Engineer: The target is bacterial nicotinate-nucleotide--dimethylbenzimidazole phosphoribosyltransferase.

Target sequence: MEKGMFENVLKDSIMRRLNNLTKPIGSLGYLEKIALKMGLIQNKVIPDLPKVKRIYVFAADHGVVEQGVSAYPKQVTYQMVLNFLNGGAAINVFGRHVGADVYVVDAGVDGDFEFTHPNLINAKIGYGTADFTKGPAMTRTQAIECIEKGKEIAKKAIEEGTDLLVLGDMGIGNTTTATAISVAFGFDIDEILDIGTPIDNDTLERKRQAVEKAIEINKPNADDPIDVLEKVGGFCIGQMAGFIIEATSRHIPVVVDGFPTTAALLLAWKLEPSVLDFVFAGHKSKVKGHKVLLDAMNLRPILDLDMRLGEGTGGALAISIIEAAIKMIREMATFDDAGVSKGSDSV

Starting minibinder: SDEEEYRRLRREAEAILRQILKLAKLLDKYADKNAKARAAMKAFEDLAFAIFFGPDRPLTMKEVVEKAKDVLAYLKEVYPIAVKDDEEANN

This is the structural model for those sequences.
């Protein structure tokens, strides 16, 4: 809605409280900026701790794997969904650690889940995207459906009481898709493209050629983000973009994780620029293109732990730091409360 | 209509809050050394808490306008006093 004098007063009041906590001004650094952002999101001088935290891992297969761009076989996507539901993955361990529930969204896994599970959401658009080196990854109707499915999932999560959301992505080939989306929006492939893991130069060259071919034959239109999604996107990335748009429209903070989740944020940002006011970058991953995207969106990562796993793990761990920032502004004594003399005004 | 009244009151509140914020920024440099300036800044902080942190019921826009008028009047009274006190302390 309108940014006006009320927001200016709110921002000033949050800053005054931060500067009156029993510490030198600014001495808690980025934690103070995190607290400010949460106060602005919640429209409160003193933000509340989240009561219900959820991690949504979007899973889909990517047809570009036919170009040999991954060291892992395609069936790992399906197998990891099962592992997420059984509680055995890193994201499950970290979700339990931070008190966040893990949900898995079948956005387009190439396989059928012949069972139900309360934490498995069926939002399958198709059985993996087409190989975008041979034509569009999906139809425009499917691209629009991705956005709408993501919005529906976020809406339901919030109606169920969720007040902090974390995104994860699972899909063999997803970094190639994220690279293609980035290049389609004008990023330099030489700055974005990364080995990711210790793999040979032949695999890196296949990734480059796949992305270059996809752009050449599809000619995605950067001024139409739905066209970019249609031509060089993924079902998971499209749904995460819709999820971000809906959650942020409802003033619920979203934490992004690694490169594929940040490519989804890029897509969401191109569709709705105001989403960035409600998004935290959970960490800086070791994937080279990830930092490039974060810098372009002026998002400072909370953590830098040399991680490159994905699944939402960096975003999940960042919950602890976000909560610490909220506790700081809520629970620290002020100079007035504690009777502590403020420091010198001479700076 | 109720919507027209709300928009009118919101515009009035914004005008008052703009003056309050301007004066609060000017008073900031006196608050550490001047008790009246500190009390005025506390009144501003209490207003902001009532608007943004308040009890179970949000303030109506009419209540916002009424409280903001009182706070603005107080800041207007204190500011010239704080300036004079500071000028005398620096001589």
């Amino acid at each position: 809605m309108e940014k006006g004098m009320f927001e200016n007063v709110l921002k000033d009041s949050i800053m005054r409280r931060l500067n009156n906590l029993t510490k030198p001004i600014g001495s808690l650094g980025y934690l103070e900026k995190i607290a400010l952002k949460m106060g602005l999101i919640q429209n409160k001088v003193i933000p509340d701790l989240p009561k219900v935290k959820r991690i949504y891992v979007f899973a889909a297969d990517h047809g570009v794997v036919e170009q040999g761009v991954s060291a892992y076989p395609k069936q790992v996507t399906y197998q990891m969904v099962l592992n997420f539901l059984n509680g055995g993955a890193a994201i499950n361990v970290f979700g339990r650690h931070v008190g966040a529930d893990v949900y898995v969204v079948d956005a387009g896994v190439d396989g059928d889940f012949e069972f139900t599970h309360p934490n498995l959401i069926n939002a399958k658009i198709g059985y993996g995207t087409a190989d975008f080196t041979k034509g569009p990854a999906m139809t425009r109707t499917q691209a629009i459906e991705c956005i709408e499915k993501g919005k529906e999932i976020a809406k339901k999560a919030i109606e169920e009481g969720t007040d902090l959301l974390v995104l994860g992505d699972m899909g063999i080939g997803n970094t190639t898709t994220a690279t293609a989306i980035s290049v389609a929006f004008g990023f330099d492939i030489d700055e974005i493209l990364d080995i990711g893991t210790p793999i040979d130069n032949d695999t890196l060259e296949r990734k480059r050629q796949a992305v270059e071919k996809a752009i050449e034959i599809n000619k995605p239109n950067a001024d139409d983000p739905i066209d970019v999604l249609e031509k060089v996107g993924g079902f998971c990335i499209g749904q995460m973009a819709g999820f971000i748009i809906e959650a942020t429209s409802r003033h619920i903070p979203v934490v992004v994780d690694g490169f594929p989740t940040t490519a989804a944020l890029l897509l969401a940002w191109k569709l709705e620029p105001s989403v960035l006011d409600f998004v935290f970058a959970g960490h800086k991953s070791k994937v080279k293109g990830h930092k490039v995207l974060l810098d372009a969106m002026n998002l400072r990562p909370i953590l830098d732990l040399d991680m490159r796993l994905g699944e939402g793990t960096g975003g999940a761990l960042a919950i602890s730091i976000i909560e610490a920032a909220i506790k700081m502004i809520r629970e620290m004594a002020t100079f007035d409360d504690a009777g502590v003399s403020k420091g010198s005004d001479s700076v | 209509s109720d919507e027209e009244e709300y928009r009118r009151l919101r515009r009035e509140a914004e005008a008052i809050l703009r003056q309050i914020l301007k004066l609060a920024k000017l008073l900031d440099k006196y608050a550490d050394k001047n008790a009246k300036a500190r009390a005025a800044m506390k009144a501003f902080e209490d207003l902001a808490f009532a608007i943004f942190f308040g009890p179970d019921r949000p303030l109506t826009m009419k209540e916002v306008v009424e409280k903001a008028k009182d706070v603005l009047a107080y800041l207007k009274e204190v500011y010239p006093i704080a300036v004079k006190d500071d000028e005398e302390a620096n001589n």

Analyst: Every structure and outcome here is a computed prediction, with no binding measurements behind it.

Engineer: What does V64I do in the binder's third helix, where valine rests against target F6?

Analyst: It is expected to enhance affinity and becomes the running best. Isoleucine also meets F6, and its extra carbon probably fills the space beside the ring more fully.

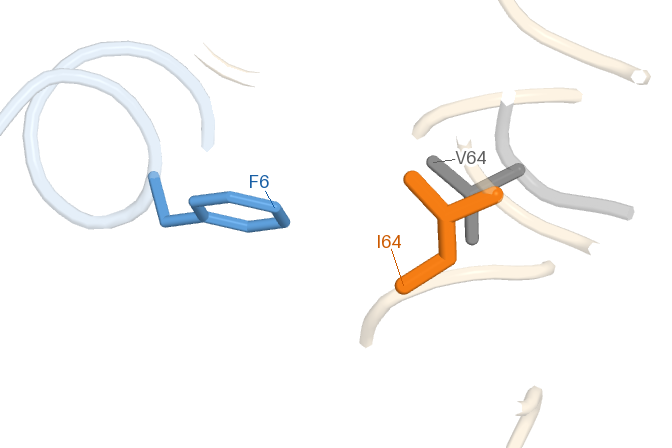
V64I beside target F6, with the old side chain gray, the new one orange and the target blue. Throughout, dashed lines are the polar contacts of just the one model drawn; some don't hold up in repeat predictions, and the text doesn't count them.

Engineer: In helix 2, M41 grazes target R16, and F44 contacts target V9 and R16. What about M41L with F44Y?

Analyst: This mutant is a better predicted binder, so both substitutions stay. L41 still grazes R16, while Y44 keeps the ring's contacts and adds packing and a hydrogen bond with target D12. That bond may explain the gain, but neither substitution is tested alone.

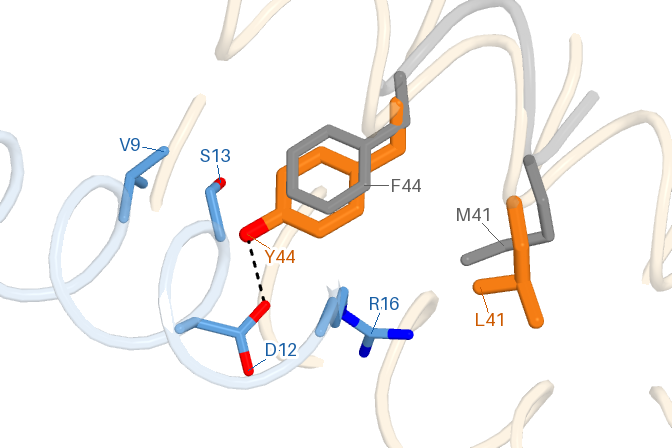
M41L and F44Y with target V9, D12, S13 and R16.

Engineer: And A48Q, at a helix 2 alanine lightly touching target V9, S13 and V45?

Analyst: It is expected to reduce affinity greatly. No reliable bound arrangement emerges, possibly because glutamine needs more room than this spot offers.

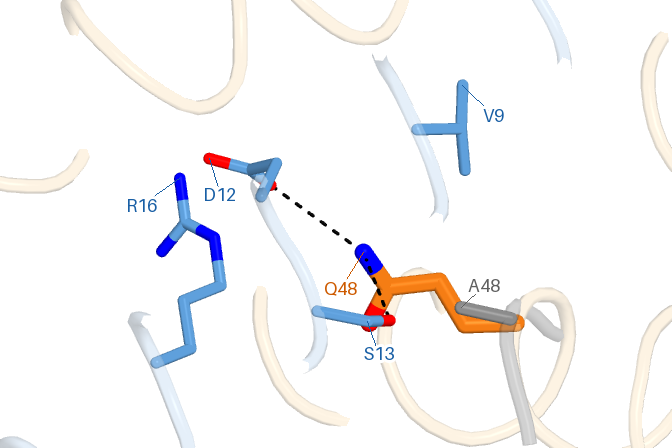
A48Q with target V9, D12, S13 and R16.

Engineer: A24 in helix 1 just reaches target R16. How does A24E fare?

Analyst: It is a poorer predicted binder. Binder E24 and E45 both form salt bridges with R16, but E24 also lies near target D12, and repulsion between those acids may outweigh the gain.

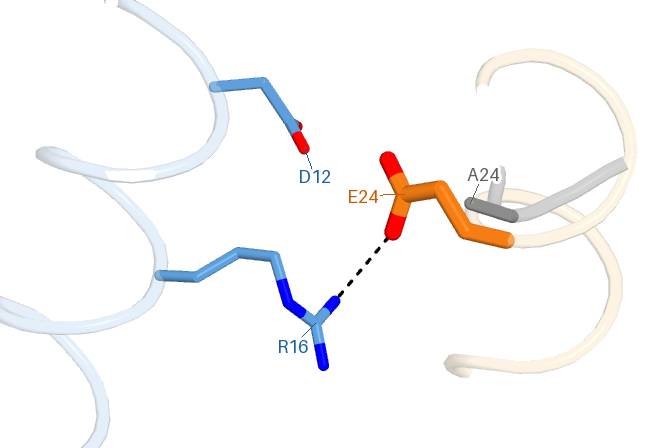
A24E with target D12 and R16.

Engineer: Y44T replaces the tyrosine that lies against target V9, D12 and R16 and hydrogen-bonds to D12. What follows?

Analyst: A much poorer predicted binder, which cannot be placed confidently on the target. Threonine is probably too short to cover the surface that the ring spans.

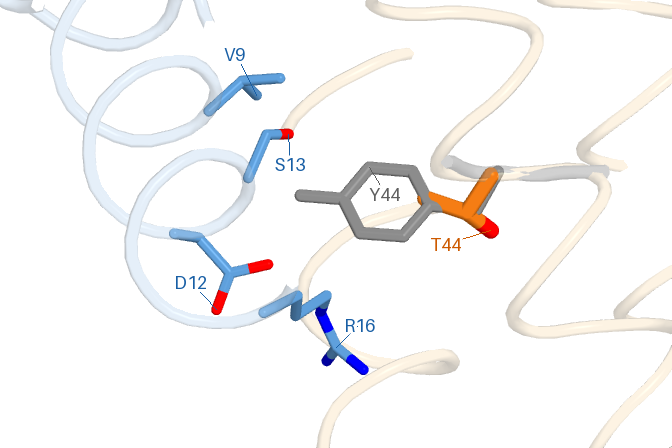
Y44T laid onto the earlier design's pose, with target V9, D12, S13 and R16.

Engineer: What about R18L in helix 1, where arginine leans on target M5?

Analyst: Predicted affinity is essentially unchanged, and R18 stays. Leucine also contacts M5, suggesting that this contact does not need a charge.

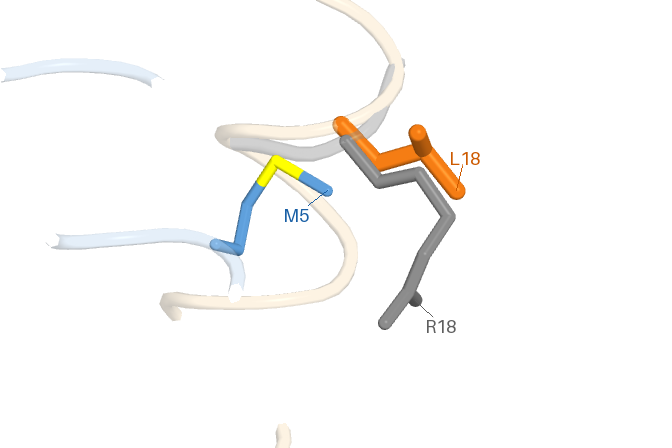
R18L beside target M5.

Engineer: L21, on the same helix, sits against target D12. What does L21R do?

Analyst: It is expected to reduce affinity sharply. Arginine forms a salt bridge with D12 and reaches target M5, N8 and V9, but binder A13 loses contact with target F6. Accommodating the long, charged side chain may disturb the helix's fit.

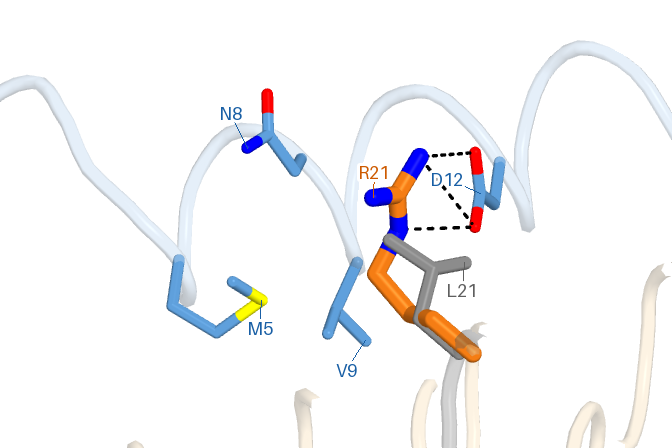
L21R with target M5, N8, V9 and D12.

Engineer: And I51L, at a helix 2 contact with target F6?

Analyst: It is neither a better nor a poorer predicted binder, so I51 remains. Leucine only brushes F6, while binder F49 gains contact with target V45, perhaps compensating.

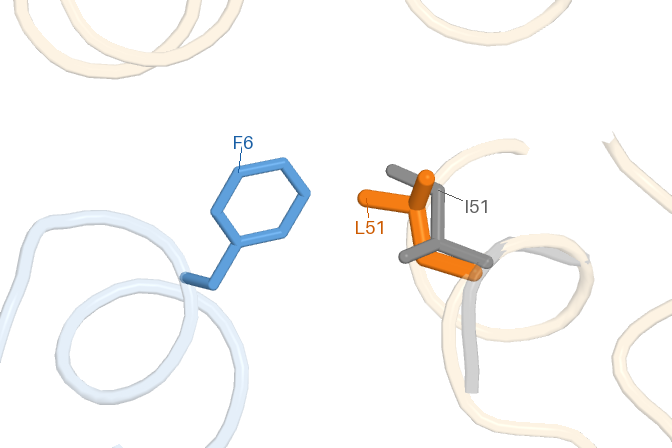
I51L beside target F6.

Engineer: L17 in helix 1 nestles against target F6 and V9. How does L17V compare?

Analyst: The mutant is a far poorer predicted binder. Valine still touches both, but binder R10 leaves F6 and pairs with target E2. The shorter side chain probably fills this hydrophobic patch less well.

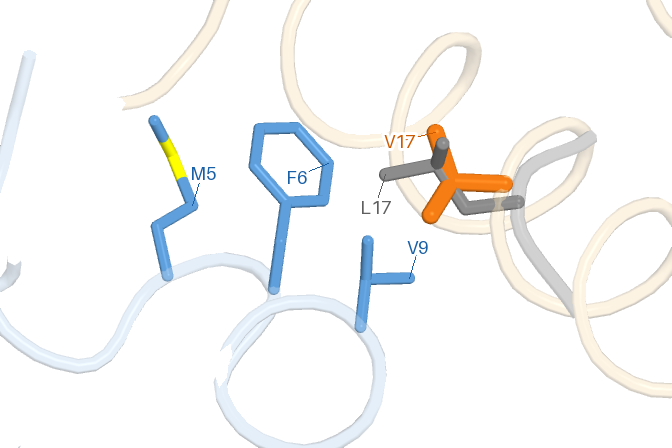
L17V with target M5, F6 and V9.

Engineer: Suppose L17Y replaces that leucine, together with F53S in helix 2, where phenylalanine skims target K44?

Analyst: Together they are expected to reduce affinity greatly. Y17 contacts target M5, F6 and V9, and S53 hydrogen-bonds to the target's V45 backbone. Binder R38 pairs with target D336, while binder E45 meets target R16 but also nears the like-charged D336. Binder R18, Y44 and I51 lose their respective contacts with M5, V9 and F6. The bulky tyrosine may pry the patch apart, though its effect is not isolated.

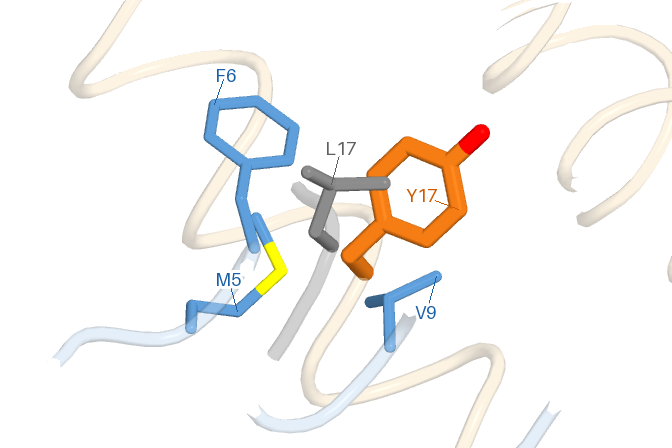
L17Y with target M5, F6 and V9.

Engineer: What happens with F49L in helix 2, where the ring rests on target I46?

Analyst: This substitution is expected to enhance affinity and joins the running best. Leucine contacts target V45 as well as I46, and binder R38 gains a salt bridge to target D336. A branched aliphatic side chain may fit this loop better than a flat ring.

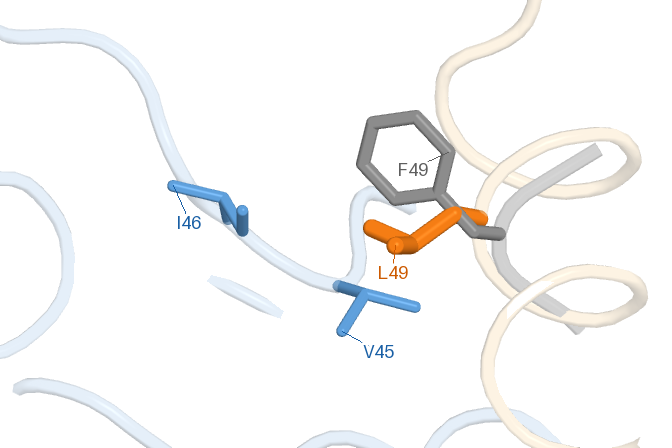
F49L with target V45 and I46.

Engineer: R10 in helix 1 contacts target F6, and L49 now meets target V45 and I46. What about R10M with L49Y?

Analyst: That gives a poorer predicted binder. Y49 keeps the loop contacts, but M10 hardly reaches F6. Looser packing there, the return of a ring at 49, or both could be responsible.

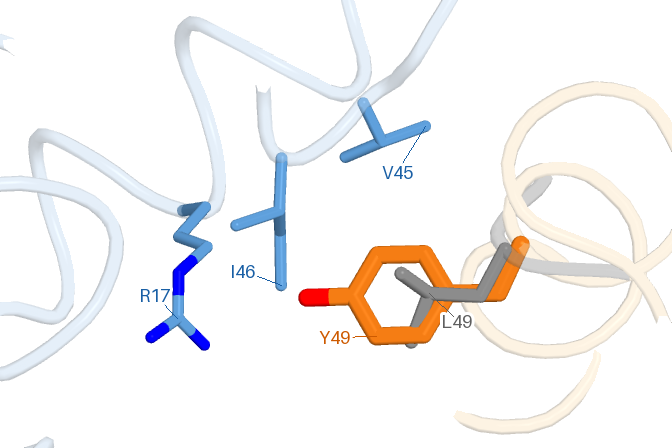
L49Y with target R17, V45 and I46.

Engineer: And L21D with A24E, where leucine adjoins target D12 and alanine grazes target R16?

Analyst: The pair is expected to reduce affinity severely, and the binder's placement becomes uncertain. New acids near D12 plausibly repel it, in line with A24E alone, and losing leucine's packing may add to the cost.

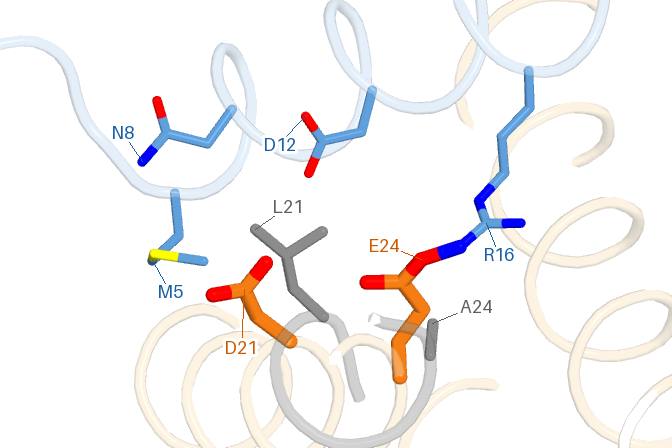
L21D and A24E with target M5, N8, D12 and R16.

Engineer: How does I51R fare, replacing the isoleucine against target F6?

Analyst: It is a much poorer predicted binder. Arginine still contacts F6, but the salt bridge from binder R38 to target D336 disappears. Since leucine is tolerated here, the likely problem is a charge in a hydrophobic patch.

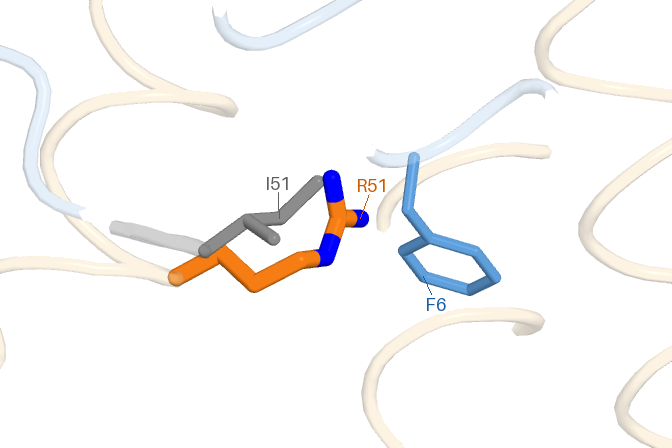
I51R beside target F6.

Engineer: R10 lies against target F6, and L41 brushes target R16. What do R10N and L41D do together?

Analyst: They are expected to reduce affinity by a wide margin. N10 scarcely touches F6, while binder D41 and E45 form salt bridges with R16. Those bridges may not repay the lost nonpolar packing, but the two substitutions' effects cannot be separated.

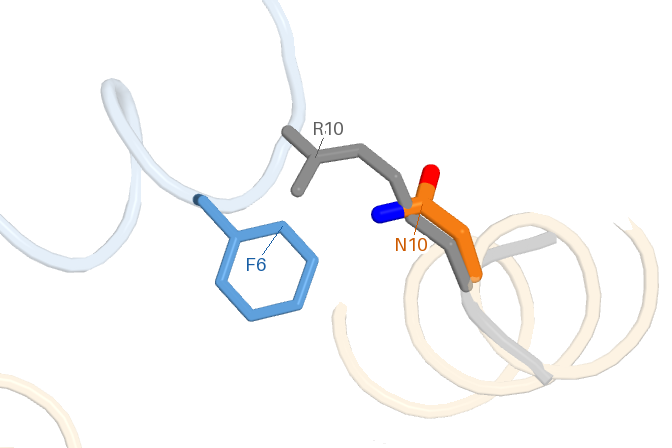
R10N beside target F6.

Engineer: What about F53N in helix 2, where phenylalanine makes only glancing contact with target K44 and D48?

Analyst: The mutant is a better predicted binder and becomes the running best. Asparagine settles against target K44 and I46 and hydrogen-bonds to the backbone of V45 and I46. Its amide probably suits the loop's exposed backbone, offering bonds that phenylalanine's ring cannot.

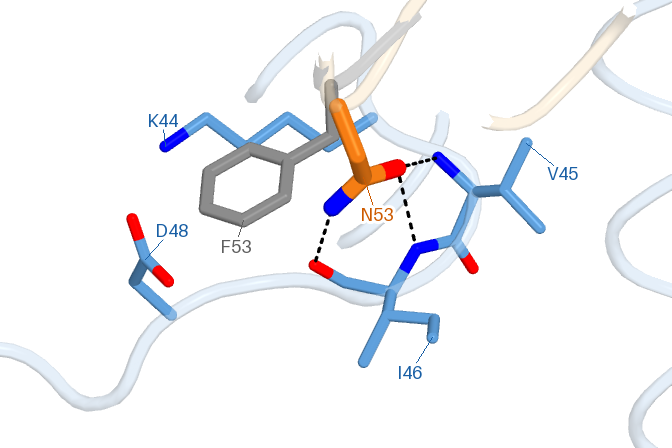
F53N with target K44, V45, I46 and D48.

Engineer: Which design ranks highest overall?

Analyst: The one carrying M41L, F44Y, F49L, F53N and V64I. It is a far better predicted binder than the start, with a confidently modelled interface.

Its sequence: SDEEEYRRLRREAEAILRQILKLAKLLDKYADKNAKARAALKAYEDLALAIFNGPDRPLTMKEIVEKAKDVLAYLKEVYPIAVKDDEEANN

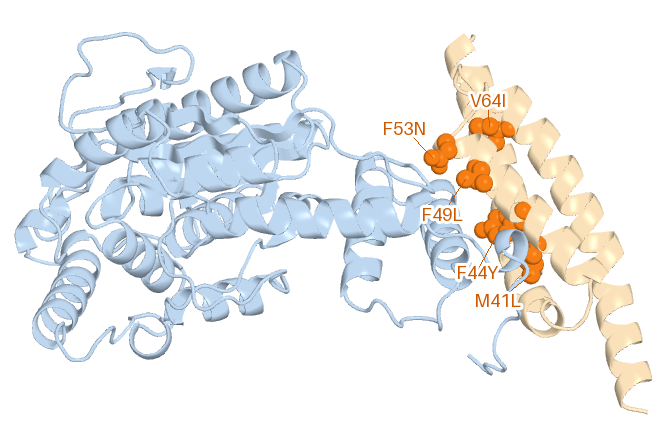
The final complex, with the target pale blue, the binder pale orange and side chains that differ from the start as orange spheres.

Engineer: So what does this target want from a binder?

Analyst: The predictions favor close, largely nonpolar packing around target F6 and V9. Binder A13, L17, I51, F52, M61 and I64 supply it, flanked by R10 and E14. Size matters: leucine is preferred at 17 and isoleucine at 64, while 51 accepts either. Position 18, beside target M5, takes arginine or leucine.

Near target D12 and R16, they favor tyrosine at 44 together with leucine at 41, keeping leucine at 21, alanine at 24 and 48, and the salt bridge from binder D28 to R16. Along the target's K44 to I46 loop, they favor leucine at 49 for packing and asparagine at 53 for backbone hydrogen bonds.

They disfavor shrinking 17 or 44, enlarging 48, placing a charge at 21 or 51, and bringing acids close to target D12. A new salt bridge is no assurance of higher predicted affinity, especially when packing around target F6 is lost.